The binder covered a surface of a YbjN domain-containing protein formed by a helix near the N-terminus, the loop that follows it, and a nearby strand running into another loop. The binder was a 125-residue nanobody, with CDR1 and CDR2 against the helix and first loop and CDR3 reaching across to the strand. All structures and binding effects described here were computed rather than measured.

Target sequence: MESPPSLQLQSVAQAFGQQGWHCEPVEGREVLEAHFEAHHTHIQLHAQAFAQLNALSIVAECPLTSEPSHLAATLELLMRANKQLTLGSFEFDIDRQQLVFRITNLFDRERFDADIVSSMVHCAIAELDRIVPLVGVLTKTPADLLEDLSLPLLLEREDLLPPVPEEHTPDSLEGGWEEEL

Starting nanobody: EVQLVESGGGVVQPGGSLRLSCAASGFAFGYNLMYWYRQAAGIERELIASIGVDGSTEYVDSVKGRFTISRDNSENTMYLQMNSLRAEDTGLYYCAKPGPGVPFDGPPPEDYYYWGQGTLVTVSS

Structure prediction before any mutation:
């Protein structure tokens, strides 16, 4: 018989349930797995509880195949995007060819606040969903033209961002980028 | 591989009672929110009750005090006890569970849910 999950992991499952998110426990680990159908990609998400620390780590990932010729540009884009982030960070798992977003929070109680848990998940999903089309510009650019791209300007291309959910429509998602370099 | 099988529907008189069951398989039942929906003829499905991972329950106003949702995680089964049945309770009753999440607030669209086949409840005088 498997040991019962920690109070921490149970509270994560409850928070997922409150949002209507399917999840599955990973056998033998303090981890829940969930899947999200984002605007631009399918995302696999793991929520790992660290009971001794009252910490939760949300790790969202999606496939990204990076040709060797594109790897440096991809890593630079992600590092530049990280500089803009308030919470969490992008990673690229080179060996598994996975684009990753990780966000970790420390809690003050064993029962994690459900609103904070759901906010961490929404953050991770939104950031991956935002960056995927930008990475797509890199992968579609011929290797000999990559040096012509301005990665800082690419990160400001709001016309490539995923649509905002029906409850929120940003007024600033208009027009394309003009060349300024 | 996710399967939801409803049972317990039938014909009852107004004021009567029925207990519906939803047998679940193919997923970690105790880690997931479960729903009951109903559908009257010519109408879209209506959420009527939900039960959370911690056993918390919510009901639509039209069934509060008459219907009780419950779950038995050891049997992977959800129940709906329906009392004081009325003619307007007639319809096809479905159990449902969330599928993949979406990047916006609120529950996923219902086409992302897993659904059972439904069990028919008829309340006739």
């Amino acid at each position: 018989m498997e040991s019962p999950p920690s109070l921490q992991l149970q509270s994560v499952a409850q928070a997922f349930g409150q949002q209507g998110w399917h999840c599955e426990p990973v056998e033998g680990r303090e981890v829940l797995e969930a899947h999200f159908e984002a605007h631009h990609t399918h995302i696999q998400l793991h929520a790992q509880a660290f009971a001794q620390l009252n910490a939760l780590s949300i790790v969202a990932e999606c496939p990204l195949t990076s040709e060797p010729s594109h790897l440096a540009a991809t890593l630079e884009l992600l590092m530049r995007a990280n500089k803009q982030l308030t919470l969490g960070s992008f990673e690229f798992d080179i060996d598994r060819q996975q684009l990753v977003f990780r966000i970790t929070n420390l809690f003050d109680r064993e029962r994690f606040d459900a609103d904070i848990v759901s906010s961490m998940v929404h953050c991770a999903i939104a950031e991956l969903d935002r960056i995927v089309p930008l990475v797509g510009v890199l992968t579609k650019t011929p290797a000999d033209l990559l040096e012509d791209l301005s990665l800082p300007l690419l990160l400001e291309r709001e016309d490539l961002l995923p649509p905002v959910p029906e409850e929120h429509t940003p007024d600033s998602l208009e027009g394309g980028w003009e060349e300024e370099l | 591989e996710v399967q939801l099988v409803e049972s317990g529907g039938g014909v009852v008189q107004p004021g009567g009672s029925l207990r519906l069951s939803c047998a679940a398989s193919g997923f970690a039942f105790g880690y997931n929110l479960m729903y009951w929906y109903r559908q009257a003829a010519g109408i879209e499905r209506e959420l009527i009750a939900s039960i959370g991972v911690d056993g918390s329950t919510e009901y639509v106003d039209s069934v509060k005090g008459r219907f009780t949702i419950s779950r038995d995680n050891s049997e992977n089964t959800m129940y709906l006890q329906m009392n004081s049945l009325r003619a307007e309770d007639t319809g096809l009753y479905y159990c449902a569970k969330p599928g993949p999440g979406v990047p916006f607030d609120g529950p996923p669209p219902e086409d992302y849910y897993y659904w059972g086949q439904g069990t028919l409840v008829t309340v006739s005088s």

Residues are numbered sequentially along each chain, not by an antibody scheme. At the start, binder Y31 lay against target A13, P25 and L32, binder V53 and D54 engaged target Q14, and binder N32, K97 and G99 hydrogen-bonded to target H22. Each trial altered the incumbent, meaning the best nanobody so far, and was compared with it.

## Trial 1: L33R

In CDR1, L33R replaced a leucine that rested on G17 of the target helix. The substitution was predicted to boost binding and was carried forward.

The arginine still lay on target G17, but the pose shifted. Binder Y31 gained contact with target P5 and binder D105 formed a hydrogen bond to target H39, while binder G101 lost its backbone bond to target E37 and binder P103 left target A38. The benefit may have come from this resettling, since the new charge had no evident partner.

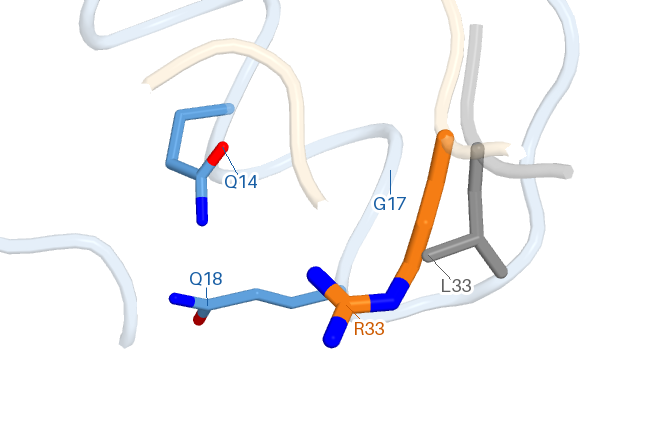
L33R beside target Q14, G17 and Q18, with the old side chain in gray, the new one in orange and target residues in blue. Throughout, dashed lines are the polar contacts of just the one model drawn; the text counts only contacts that most of the models share.

## Trial 2: F104P

F104P changed a CDR3 residue whose backbone paired with that of target E37 and whose ring leaned on target H122 and I125, in a second helix. Computed binding went down sharply, and the incumbent stood.

The variant could not be placed reliably on the target. Proline lacks an amide hydrogen, restricts the backbone and has far less reach than phenylalanine, so it probably compromised both the strand pairing and the helix contact.

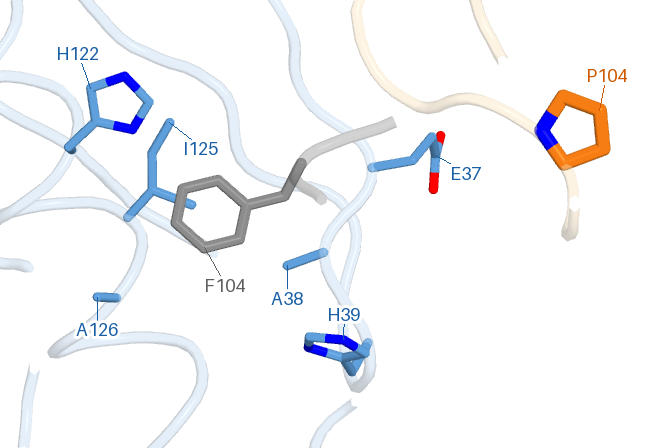
F104P laid onto the earlier design's pose, near target E37, H122, I125 and A126.

## Trial 3: G52T

Binder G52, in CDR2, only grazed target Q14, and G52T gave it a branched side chain. This variant underperformed the incumbent in silico by a wide margin.

No dependable complex emerged. Glycine fits tight spaces and adopts backbone angles that threonine resists, so the substitution may have distorted the loop that held target Q14.

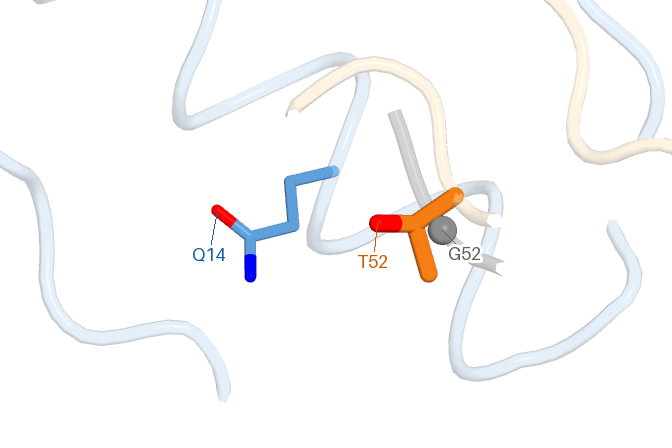
G52T next to target Q14.

## Trial 4: D54E

D54E lengthened a CDR2 aspartate that sat against target Q14 and hydrogen-bonded to it through both backbone and side chain. The predicted effect was strongly negative.

The binding mode became uncertain. Because the charge was unchanged, geometry was the likelier cause: an extra methylene could have carried the carboxylate past the position where it met the glutamine's amide.

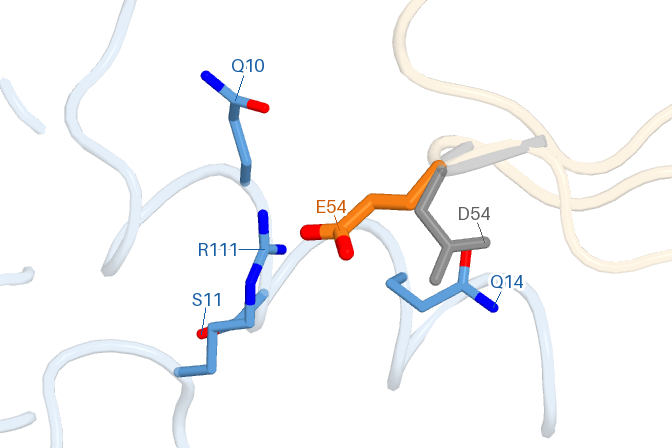
D54E superimposed on the earlier design's pose, with target Q10, S11, Q14 and R111.

## Trial 5: P103H+D105L

P103H+D105L altered CDR3, where the proline brushed target E37 and the aspartate hydrogen-bonded to target H39. The pair scored far below the incumbent.

The prediction gave no trustworthy pose. A leucine side chain cannot keep the bond to histidine, and removing proline may have loosened the loop around binder F104, but neither substitution was tested alone.

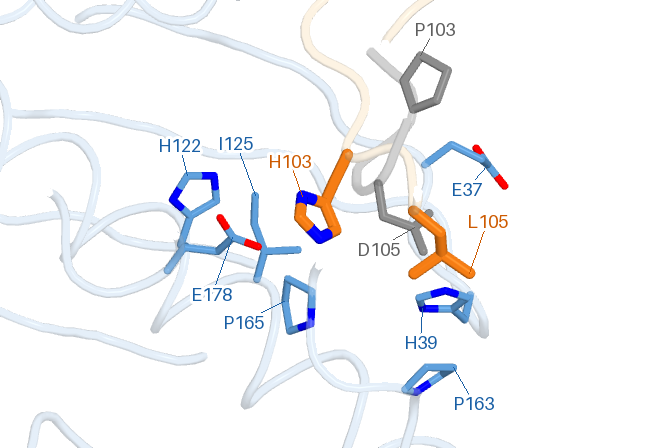
P103H+D105L among target residues including E37, H39, H122 and I125.

## Trial 6: G101I

G101I put a bulky hydrophobic residue in place of a CDR3 glycine that shared a backbone hydrogen bond with H35 of the target strand. Computed binding went up substantially, and the variant, now carrying L33R+G101I, became the incumbent.

The isoleucine packed against target H42. The pose also moved, bringing binder Y31 onto target A13 and binder P98 onto target H22. The side chain probably covered strand surface that glycine had left open, while improving the fit elsewhere.

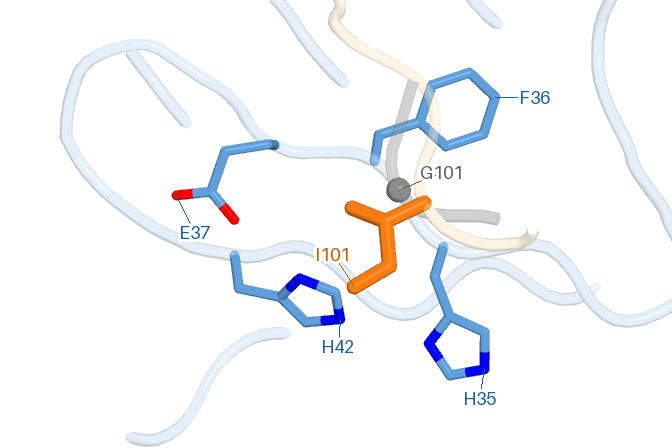
G101I with target H35, F36, E37 and H42.

## Trial 7: P98K+P100L

P98K+P100L removed two CDR3 prolines, the first seated on target G20 and H22 and the second only skimming target H22 and H35. Together they were predicted to diminish binding severely.

No well-defined complex was obtained. The prolines may have held CDR3 in a shape that matched the target, and a flexible, charged lysine would poorly mimic a compact ring. The share of each substitution remained unknown.

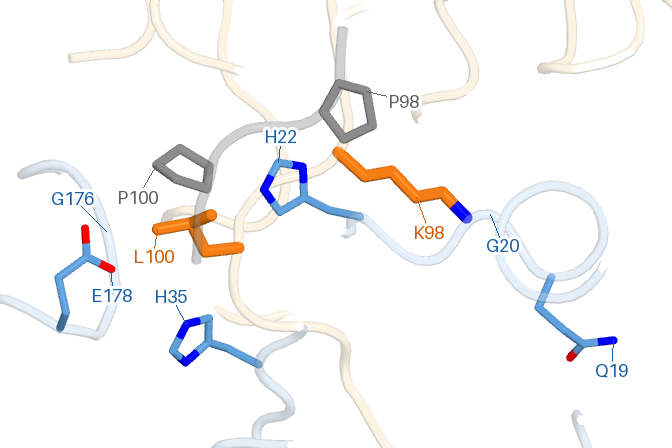
P98K+P100L near target Q19, G20, H22 and H35.

## Trial 8: K97G+D111S

K97G+D111S changed residues toward either end of CDR3. The lysine hydrogen-bonded to target H22, whereas the aspartate had no persistent target contact. The variant outperformed the incumbent in silico, and both substitutions were carried forward.

Neither new residue steadily touched the target, but other contacts rearranged. Binder F27 came against target H22, and binder P98 traded target G20 for W21 and made a backbone hydrogen bond to target H22. Hydrogen bonds from binder N32 to target H22 and from binder Y112 to the target G20 backbone disappeared. Removing the lysine may have made room around the histidine, although the gain could not be assigned to either substitution.

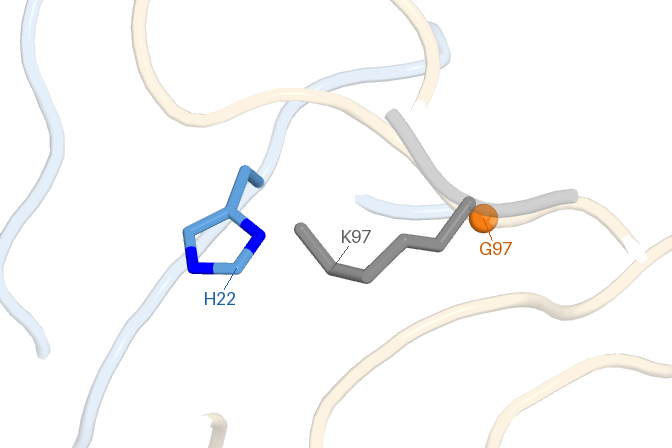
K97G beside target H22.

## Trial 9: Y31F

Y31F removed the hydroxyl from a CDR1 ring nestled among target P5, A13, P25 and L32. Computed binding was essentially unchanged, so the incumbent kept its tyrosine.

Phenylalanine touched the same residues. This nonpolar patch apparently relied on the aromatic ring and drew little from the hydroxyl.

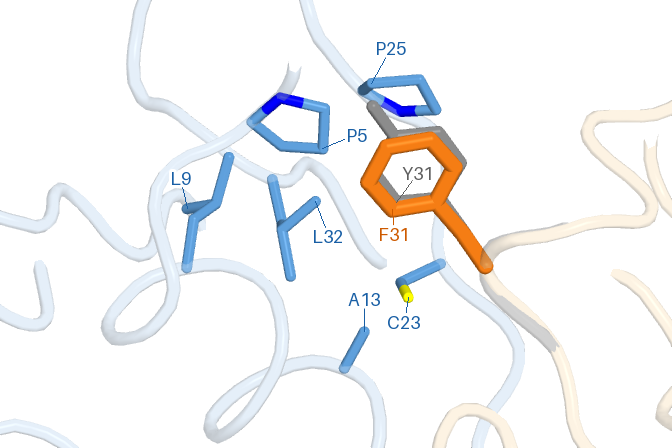
Y31F, with the old binder laid onto the new pose, amid target P5, A13, P25 and L32.

## Trial 10: N32D

Binder N32, in CDR1, lay against target H22 and hydrogen-bonded to the backbone of target C23, and N32D turned its amide into a carboxylate. The variant scored far below the incumbent.

Its position on the target was unresolved. Asparagine can donate a hydrogen bond to a backbone carbonyl, whereas charged aspartate cannot. Losing that donor and burying a charge against the loop could explain why so similar a shape fared so differently.

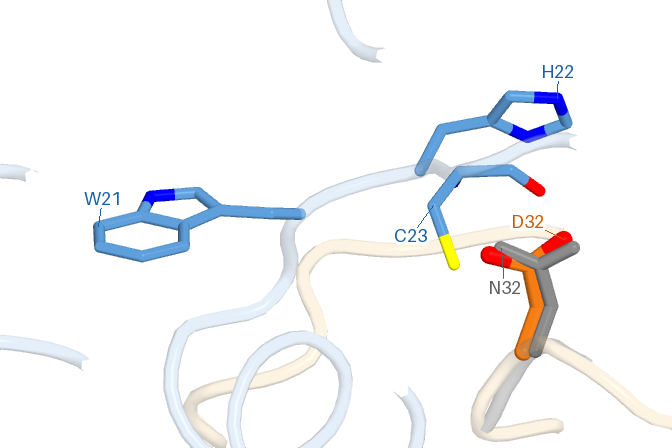
N32D placed on the earlier design's pose, alongside target W21, H22 and C23.

## Trial 11: G99S

G99S added a small polar side chain to a CDR3 glycine in marginal contact with target H22. The predicted effect was negative, and glycine was retained.

Serine touched target H22 just as lightly, and binder I101 gained contact with target E37. These contacts did not explain the decline, though the backbone between binder P98 and P100 may have preferred glycine.

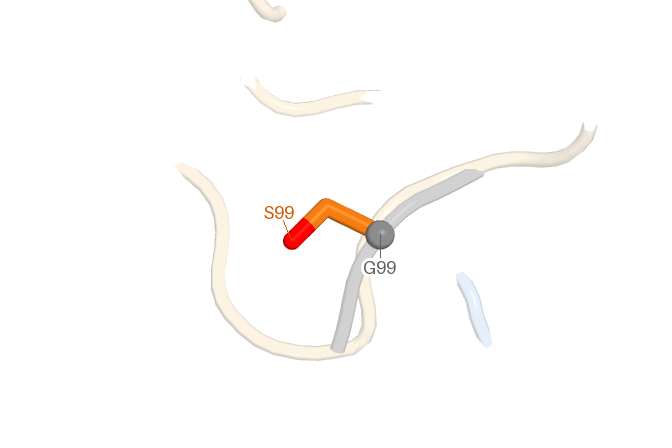
G99S, with the old binder laid onto the new pose and no target residue close enough to be drawn.

## Trial 12: S56T

S56T added a methyl group to a CDR2 serine that hydrogen-bonded to target Q14. The variant scored about level with the incumbent and was not adopted.

Threonine made only glancing contact with target Q14. The serine's bond therefore seemed dispensable, perhaps because binder V53 and D54 already held the glutamine.

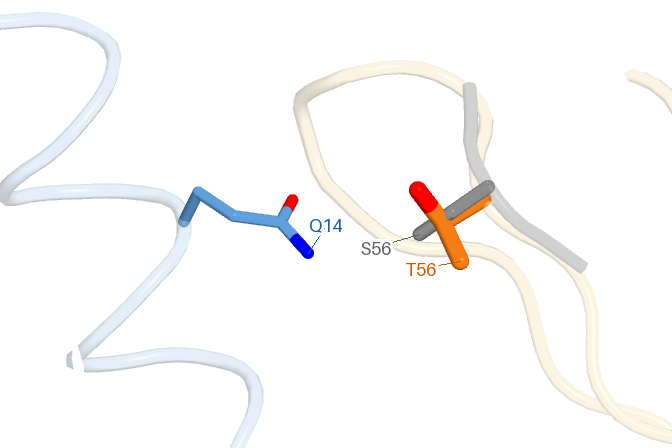
S56T next to target Q14.

## Trial 13: R33I

R33I exchanged the CDR1 arginine lying on target G17 for an uncharged, beta-branched residue. The predicted effect was neutral, and arginine stayed.

Isoleucine also covered target G17, and binder N32 regained its hydrogen bond to target H22. A positive charge thus appeared unnecessary at this position.

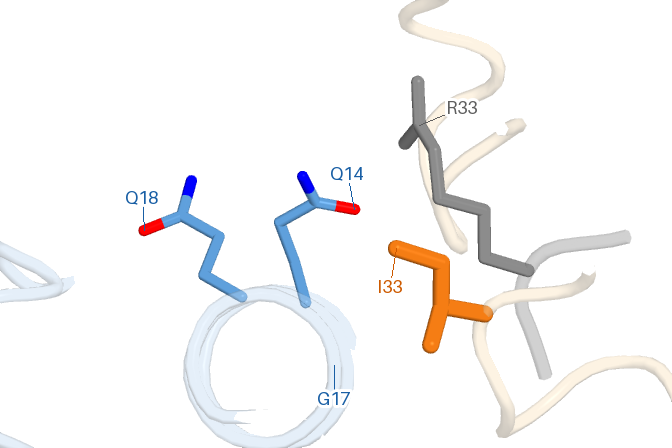
R33I facing target Q14, G17 and Q18.

## Trial 14: R33L

R33L restored the starting leucine in place of the same arginine over target G17. Computed binding went down, in agreement with the first trial, and the incumbent was kept.

Leucine maintained the local contact, but binder Y31 lost target A13 while binder I101 gained target E37. Since isoleucine had been tolerated, hydrophobicity was an unlikely cause. Side-chain shape more plausibly influenced how CDR1 sat on the helix.

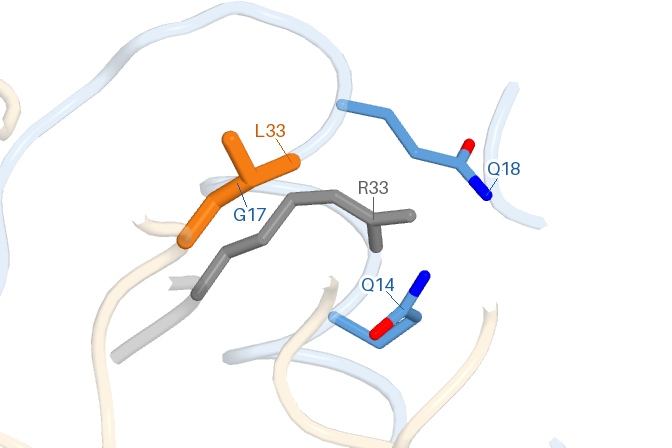
R33L facing target Q14, G17 and Q18.

## Trial 15: V53L

V53L enlarged a CDR2 valine that fitted against target A13 and Q14 and hydrogen-bonded to the latter through its backbone. The variant underperformed in silico and was set aside.

Leucine still touched both residues, but the backbone bonds from binder positions 53 and 54 to target Q14 were lost, as was the contact of binder Y31 with target A13. The longer side chain probably pushed CDR2 away from the helix.

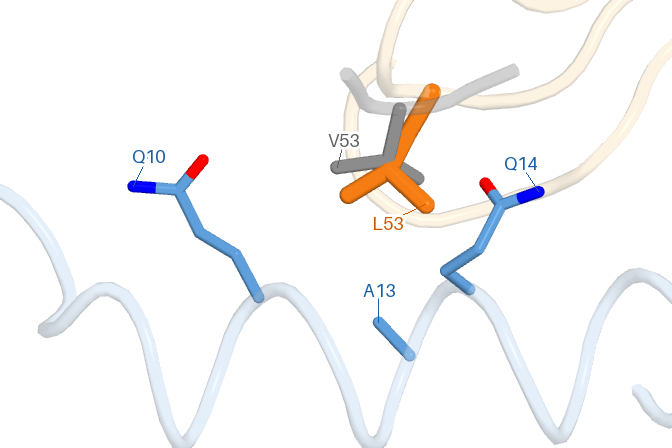
V53L with target Q10, A13 and Q14.

## The resulting design and the target's preferences

The best design overall came from trial 8. It carried L33R+K97G+G101I+D111S, scored far above the starting nanobody and had a confidently predicted interface.

Final nanobody: EVQLVESGGGVVQPGGSLRLSCAASGFAFGYNRMYWYRQAAGIERELIASIGVDGSTEYVDSVKGRFTISRDNSENTMYLQMNSLRAEDTGLYYCAGPGPIVPFDGPPPESYYYWGQGTLVTVSS

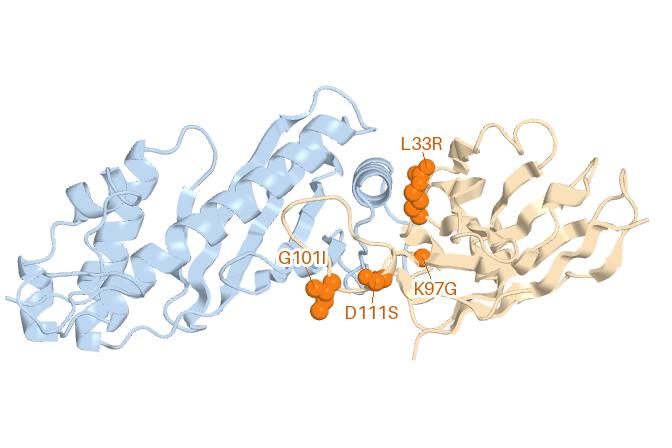
The whole final complex, with the target in pale blue, the binder in pale orange and side chains that differ from the start as orange spheres.

Along the target's first helix and loop, the predictions favored a precise fit. They supported an aromatic ring at binder position 31 for target P5, A13, P25 and L32, and a neutral amide at binder 32 for the target C23 backbone. Over target G17, arginine or isoleucine was preferred to leucine at binder 33. Around target Q14, the favored binder residues were glycine at 52, compact valine at 53 and short aspartate at 54, while 56 accepted serine or threonine.

In CDR3, the predictions favored a hydrophobic side chain at binder 101, where the final isoleucine lay on target H35, F36 and H42. The backbones of binder V102 and F104 paired with the target strand, the F104 ring reached target A38, I125 and A126, and binder D105 bonded to target H39. Binder F27 and P98 both contacted target H22 once K97G+D111S was present.

The changes to avoid, according to the predictions, were added bulk at binder 52, 53, 54 or 99, a negative charge at 32, proline at 104, and the paired replacements of P98 and P100 or of P103 and D105. Chemical similarity was no safeguard, as even N32D and D54E carried large predicted costs where hydrogen bonds appeared to need a particular donor or reach.